Interviewer: The target is a 2Fe-2S iron-sulfur cluster binding domain-containing protein from Pseudomonadota, and the binder is a nanobody, both numbered sequentially.

Target: MPTIKYIEANGTEHEVEVAVGENLMQAALDNMINGILGDCGGACACATCHCYVDDAWTGKIPAADDVEKDLLDMAVDPQENSRLACQIIVSEDMDGLTLRLPESQF

Starting design: QVQLVESGGGLVQAGDSLRLSCAASGRTDSLVLMGWFRQAPGKERERVASILVIEGPTDYADSVKGRFTISRDNAKRTLYLQMNTLKPEDTAVYYCAAVDSDNELYWGQGTQVTVSS

Predicted complex (target, then binder):
């Protein structure tokens, strides 16, 4: 299982093993990692799972599609490396993938 | 399908207030996030304010904090933007936006706000 690294806005680091096929928002919630809201009406279908992909990784994972890019405009403090964690599905080549979490989703 | 219709725009003087309304119709029970955007001529569209529909926190662009307030009347399915202490730089077409639980993004047609000095 790939190991994913989450860095909270306060600098707290979490390394979690995530099964291939799981999304990164759900993995954060299952491990009680602060900084992602998974309950925007009971689903990860809104811009409340915003995260920043570490620059070393932005070219190594599938890029956001146009729908995700439009939804990121609704997120708080979007940047060029912004993604919705629910849209990042773990694959075998993601061992060591690093995400930084914003100070707040709202 | 969700339809969004903005109203309440107009020509006002600097320092005045306006209240924008966005009436939502159609399958509105699935909406999870709503917001106001604006676009001045020759500029990029920018987010002004947003609200999570279910007892949600709000967020504002820095340029409008303390002056603008987003709110929603769930019974009327209407989103509001109260704009106080308007400045000429607030001149833009204002758009209502909404996201449903399937990540569909909906836009209104816009309402013009013009603030003269």
């Amino acid at each position: 299982m790939p190991t994913i690294k989450y860095i909270e806005a306060n600098g707290t680091e979490h390394e979690v093993e995530v099964a291939v096929g799981e999304n990164l928002m759900q993995a954060a919630l299952d491990n009680m990692i602060n900084g992602i809201l998974g309950d925007c009406g009971g689903a990860c279908a809104c811009a409340t799972c915003h995260c920043y992909v570490d620059d070393a990784w932005t070219g190594k994972i599938p890029a956001a599609d146009d729908v995700e890019k439009d939804l990121l405009d609704m997120a708080v403090d979007p940047q060029e490396n912004s993604r919705l964690a629910c849209q990042i599905i773990v694959s075998e080549d993601m061992d060591g993938l690093t995400l930084r979490l914003p100070e707040s989703q709202f | 399908q969700v339809q969004l219709v903005e109203s309440g725009g107009g020509l006002v003087q600097a320092g005045d207030s306006l209240r924008l309304s966005c009436a939502a119709s159609g399958r509105t029970d699935s909406l999870v996030l709503m917001g106001w955007f604006r676009q001045a001529p020759g500029k990029e569209r920018e987010r002004v304010a947003s609200i999570l529909v279910i007892e949600g926190p709000t967020d504002y662009a820095d340029s409008v904090k303390g002056r603008f307030t987003i709110s929603r009347d769930n019974a009327k399915r209407t989103l509001y933007l109260q704009m106080n202490t308007l400045k000429p730089e607030d001149t833009a077409v204002y758009y209502c936006a909404a996201v449903d639980s399937d990540n569909e993004l909906y836009w209104g047609q816009g309402t013009q706000v013009t603030v003269s000095s």

How does the nanobody sit?

Designer: All structures and binding effects here are computed, with none measured. In CDR1, Val32 meets the target's Cys40, and Leu33 its Met74 and Phe106. CDR2 gathers around that phenylalanine, while framework residues Phe37 and Arg47 also cover Met74. CDR3 lies against the target's helical Asp70 and Leu71, and its Asn103 hydrogen-bonds to the target's Cys46 backbone. This design is our initial template, meaning the best so far.

Interviewer: What happens with the binder swaps p.Val32Ala, p.Ser50Thr, p.Ile54Ala and p.Thr58Ser?

Designer: A predicted loss, with no reliable placement for the nanobody. Alanine may reach the target's Cys40 less well than Val32, and threonine adds a branch beside its Phe106. Ile54 and Thr58 have little contact to lose, but the effects can't be separated.

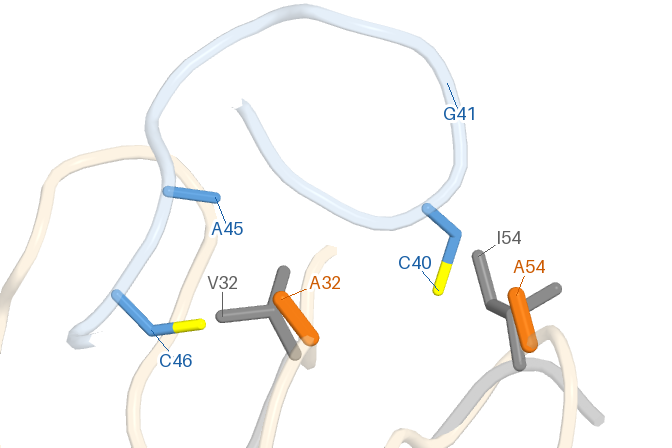
Swaps p.Val32Ala and p.Ile54Ala near the target's Cys40 and Ala45, with old side chains gray, new ones orange and target residues blue. Here and below, any dashes link polar atoms that lie close in one sampled model; the text follows the consensus of the predictions, so the two can differ.

Interviewer: And p.Asn103Val alone, in CDR3?

Designer: The prediction is a loss, and the pose becomes uncertain. Asn103 touches the target's Ala45 and Leu71 besides bonding to Cys46. Valine's side chain can't hydrogen-bond and is probably too short to compensate through packing.

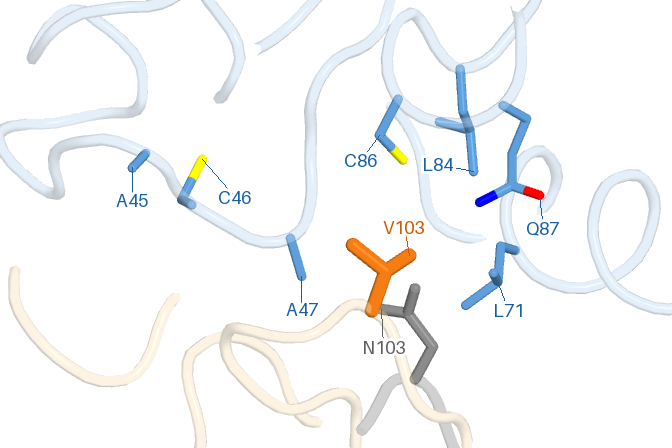
Swap p.Asn103Val beside the target's Ala45, Cys46 and Leu71.

Interviewer: How about p.Leu33Phe, p.Leu52Phe and p.Asn103Ile?

Designer: Also a predicted loss, without a dependable pose. Both leucines already rest against the target's Phe106, so rigid rings might crowd it, while isoleucine gives up Asn103's hydrogen bond. Any of these could be responsible.

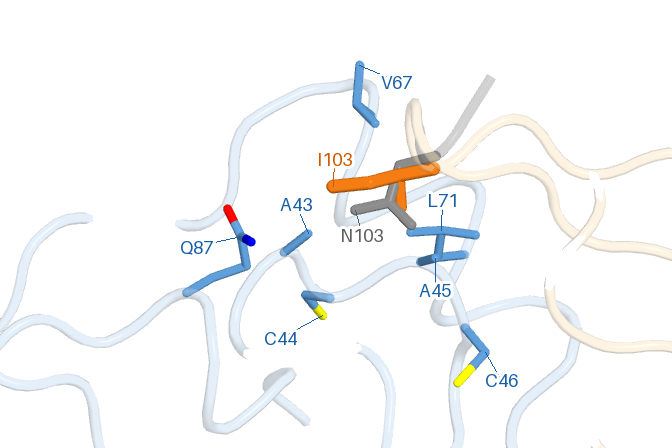
Swap p.Asn103Ile near the target's Ala45, Cys46 and Leu71.

Interviewer: What does p.Ser101Glu do?

Designer: Predicted binding is about level, so the template stays. This CDR3 serine only grazes the target's Ala45, and glutamate finds no lasting partner. The binder's Asn103 loses touch with the target's Leu71, apparently at little cost.

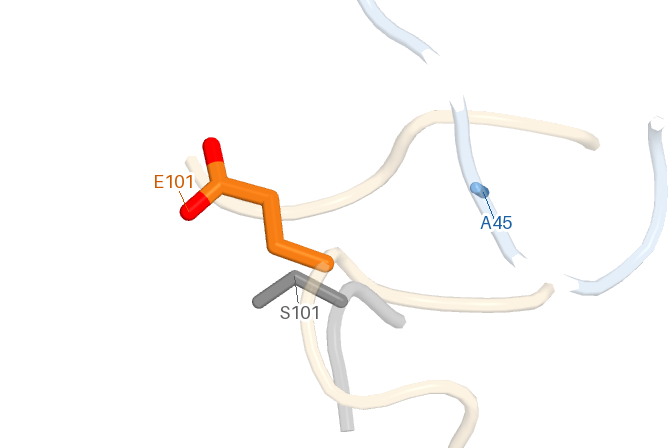
Swap p.Ser101Glu next to the target's Ala45.

Interviewer: Take p.Val32Ile, p.Leu52Thr, p.Pro57Leu and p.Thr58Phe.

Designer: Together they bring a predicted loss and no trustworthy pose. Leu52 lies against the target's Thr48 and Phe106, and a small polar threonine would plausibly cover them less well. The other swaps add bulk near its Cys40 or Phe106, so the cause remains open.

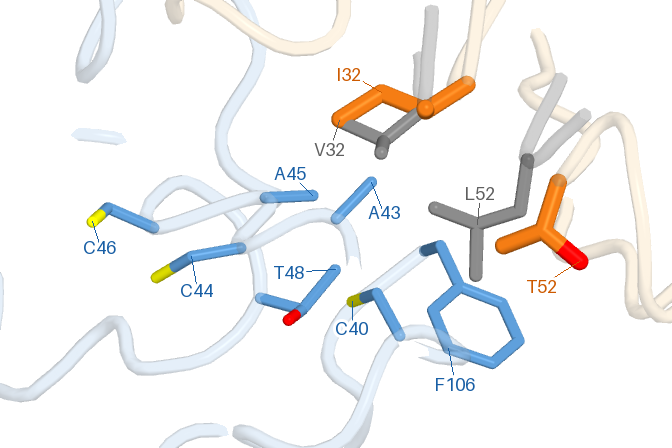
Swaps p.Val32Ile and p.Leu52Thr near the target's Cys40, Thr48 and Phe106.

Interviewer: What about p.Val32Thr, p.Pro57Ala, p.Asn103Trp and p.Leu105Phe?

Designer: That design gives a predicted gain and becomes the template. Trp103 gives up the bond to Cys46 but spreads across the target's Ala45, Val67, Glu68, Leu71, Leu84, Cys86 and Gln87, a largely nonpolar patch suited to a broad ring. Phe105 keeps the target's Asp70 and adds Leu71.

Thr32 trades contact with the target's Cys40 for a hydrogen bond to its Ala45 backbone, which valine's side chain can't make. Ala57 still meets the target's Phe106, and the unchanged Ser50 now bonds to its Met74 backbone. Tryptophan is the most visible change, but the credit belongs to the set.

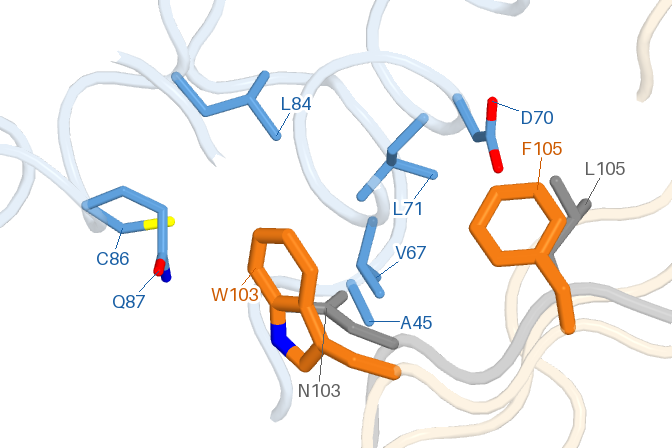
Swaps p.Asn103Trp and p.Leu105Phe against the target's Val67, Asp70, Leu71 and Leu84.

Interviewer: From there, p.Leu33Ile, p.Leu52Tyr, p.Ala57Leu and p.Trp103Phe?

Designer: A large predicted loss, leaving the placement unresolved. Phenylalanine is smaller than tryptophan and may not span the same patch. The swaps also reshape both leucines, which now touch the target's Cys46, and add bulk by its Phe106.

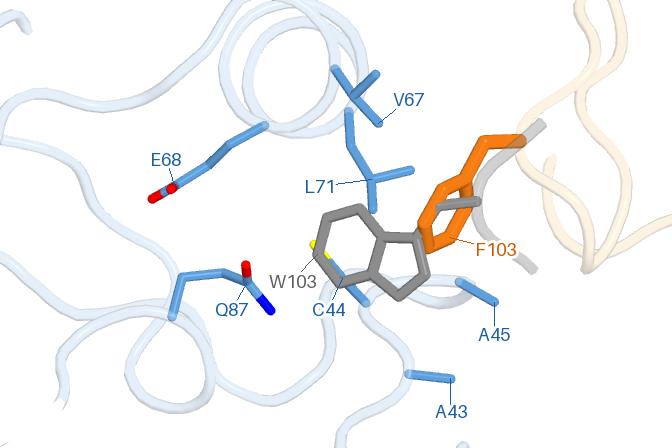
Swap p.Trp103Phe near the target's Ala45, Val67, Leu71 and Gln87.

Interviewer: And p.Ala97Val by itself?

Designer: The model predicts a gain, and Val97 joins the template. Alanine at this CDR3 position has no steady contact, whereas valine reaches the target's Met74. Its extra methyl groups probably complete the hydrophobic packing there. The gain comes even though the binder's Glu55 now sits near the target's like-charged Asp39.

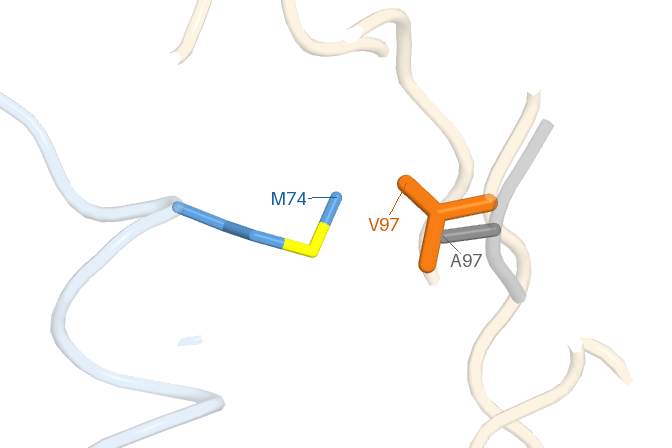
Swap p.Ala97Val beside the target's Met74.

Interviewer: What comes of p.Leu33Phe, p.Ser101Thr and p.Phe105Tyr?

Designer: The predicted loss is large, and no convincing pose emerges. A ring may not fit where Leu33 sits between the target's Cys46 and Met74, and tyrosine brings a hydroxyl toward its Asp70 and Leu71. Ser101 is peripheral, making that swap a less obvious suspect.

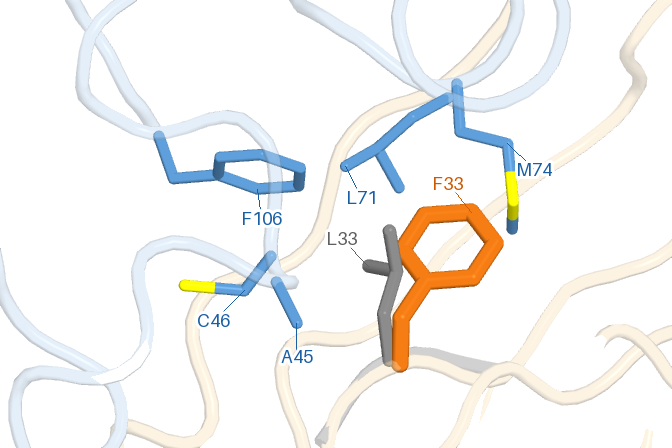
Swap p.Leu33Phe, laid onto the earlier design's pose, near the target's Cys46, Met74 and Phe106.

Interviewer: Suppose p.Leu33Phe and p.Phe105Tyr come with p.Ile54Leu and p.Val99Glu.

Designer: Again a large predicted loss, with the pose in doubt. Glutamate puts a charge where Val99 touches the target's Leu71, near acidic Asp70, and leucine reshapes Ile54's contact with its Cys40. The shared aromatic swaps look suspect, though neither is isolated.

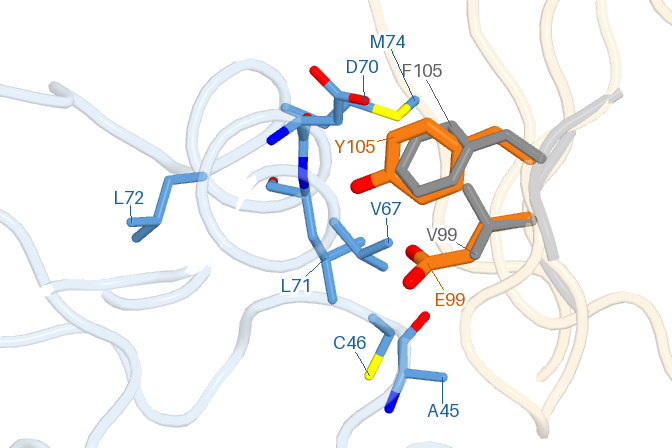
Swaps p.Phe105Tyr and p.Val99Glu, laid onto the earlier design's pose, near the target's Asp70, Leu71 and Met74.

Interviewer: What about p.Ser30Ile, in CDR1?

Designer: Essentially no predicted change, and it isn't kept. Neither side chain holds a contact with the target, so the added hydrophobic surface presumably has nothing to bury against.

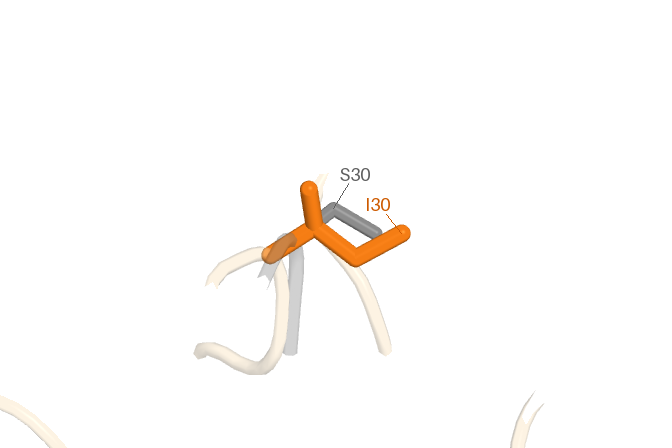
Swap p.Ser30Ile, with no target residue close enough to draw.

Interviewer: And p.Ile54Met, p.Thr58Ala and p.Asp100Asn?

Designer: These yield a predicted gain and make the new template. Their own contacts hardly explain it: Met54 loses isoleucine's contact with the target's Cys40, while Ala58 and Asn100 merely brush its Phe106 and Ala45, as their predecessors do. Elsewhere, the binder's Leu33 touches Phe106 again, and its Glu55 no longer sits close to the target's Asp39. Removing a negative charge may also suit this acidic target, but no swap is tested alone.

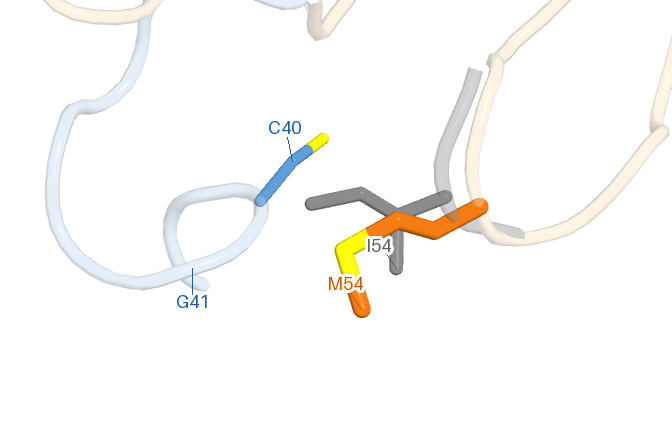
Swap p.Ile54Met near the target's Cys40 and Gly41.

Interviewer: How do p.Ser50Phe, p.Leu52Met and p.Asn100Met fare?

Designer: They produce a large predicted loss, and the model can't settle on a pose. Ser50 bonds to the target's Met74 backbone right beside Phe106, so phenylalanine removes a hydroxyl and probably crowds the spot. Methionine also replaces Leu52's fit against the target's Cys46, Thr48 and Phe106, while position 100 has little contact at stake.

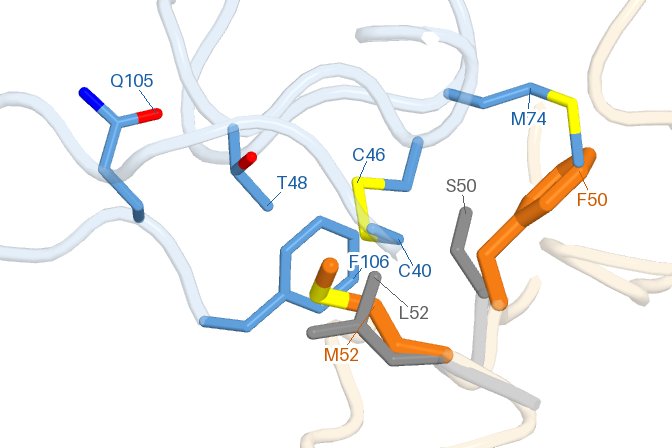
Swaps p.Leu52Met and p.Ser50Phe, laid onto the earlier design's pose, near the target's Thr48, Met74 and Phe106.

Interviewer: Consider p.Thr32Tyr, p.Leu33Thr, p.Asp59Asn and p.Trp103Leu.

Designer: A large loss is predicted, with no credible placement. In this template Trp103 also touches the target's Cys44 and bonds to its Ala43 backbone, and leucine offers neither that reach nor a ring nitrogen. Thr32's bond, Leu33's packing and Asp59's contact with the target's Val76 and Phe106 are all at risk too.

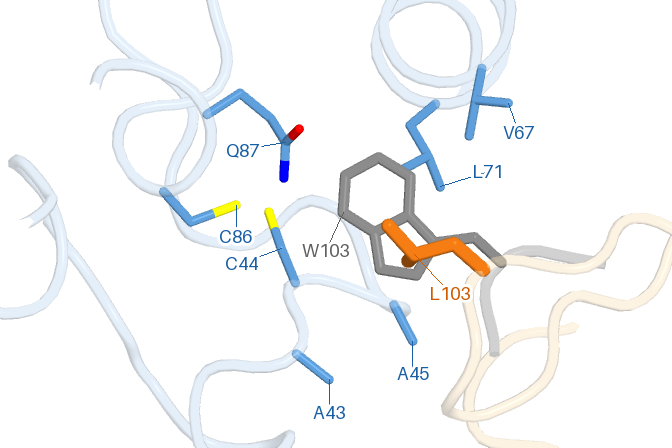
Swap p.Trp103Leu near the target's Ala43, Cys44, Val67 and Leu71.

Interviewer: And p.Thr32Ser, p.Ile51Thr and p.Ser101Arg?

Designer: A predicted loss, although the pose holds. Ser32 keeps the bond to the target's Ala45 backbone, Thr51 skims its Phe106 as isoleucine does, and Arg101 only brushes its loop around Ala43, forming no salt bridge. The binder's Leu33 loses contact with Phe106, which may contribute.

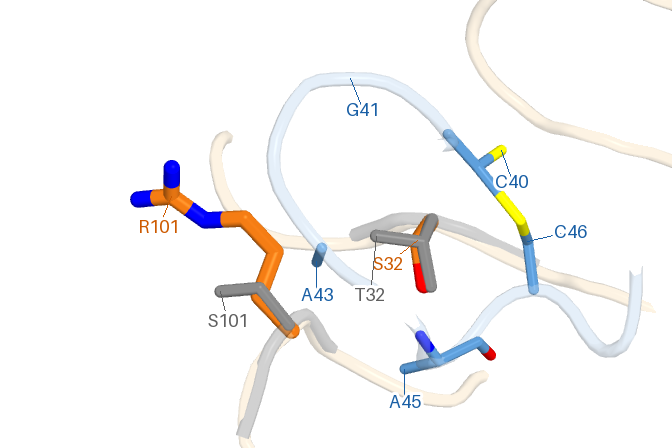
Swaps p.Ser101Arg and p.Thr32Ser near the target's Gly41, Ala43 and Ala45.

Interviewer: What does p.Leu33Ala do alone?

Designer: It causes a large predicted loss, and the pose is no longer reliable. Leu33 bridges the target's Cys46, Met74 and Phe106, and a lone methyl group probably leaves a gap. Designs with phenylalanine, isoleucine or threonine here also lose, though alongside other swaps, which suggests that leucine's shape matters as well as its size.

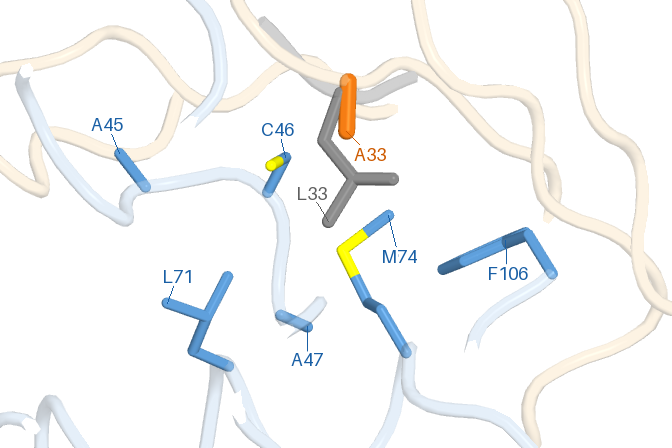
Swap p.Leu33Ala, laid onto the earlier design's pose, near the target's Cys46, Met74 and Phe106.

Interviewer: Which design comes out best overall?

Designer: The one carrying p.Val32Thr, p.Ile54Met, p.Pro57Ala, p.Thr58Ala, p.Ala97Val, p.Asp100Asn, p.Asn103Trp and p.Leu105Phe. It shows a large predicted gain over the start, with moderate confidence in the modelled interface.

Final design: QVQLVESGGGLVQAGDSLRLSCAASGRTDSLTLMGWFRQAPGKERERVASILVMEGAADYADSVKGRFTISRDNAKRTLYLQMNTLKPEDTAVYYCVAVNSDWEFYWGQGTQVTVSS

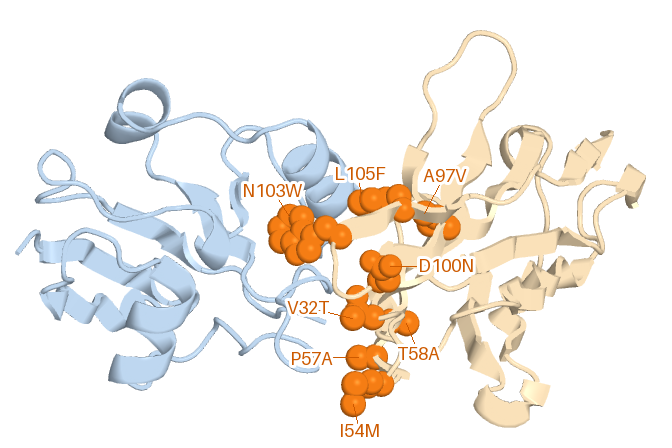
The whole final complex, with the target pale blue, the binder pale orange and side chains that differ from the start as orange spheres.

Interviewer: So what does this target want from a binder?

Designer: The predictions favor close nonpolar packing around its Leu71, Met74 and Phe106, supported by hydrogen bonds to its backbone. On the binder, that means tryptophan at 103 spanning the broad patch, phenylalanine at 105 and valine at 99 against Leu71, and valine at 97 joining framework Phe37 and Arg47 on Met74. Leucines at 33 and 52 cover the target's Cys46 and Phe106, while small hydroxyl side chains at 32 and 50 bond to its Ala45 and Met74 backbones. Single swaps support Leu33 and Val97 most directly; the other preferences rest on contacts and grouped swaps.

The predictions disfavor shrinking Leu33 and, less certainly, putting an aliphatic side chain at 103, rings at 33, 50 or 52, or a charge at 99. Swaps at peripheral positions such as 30 and 101 show no predicted benefit.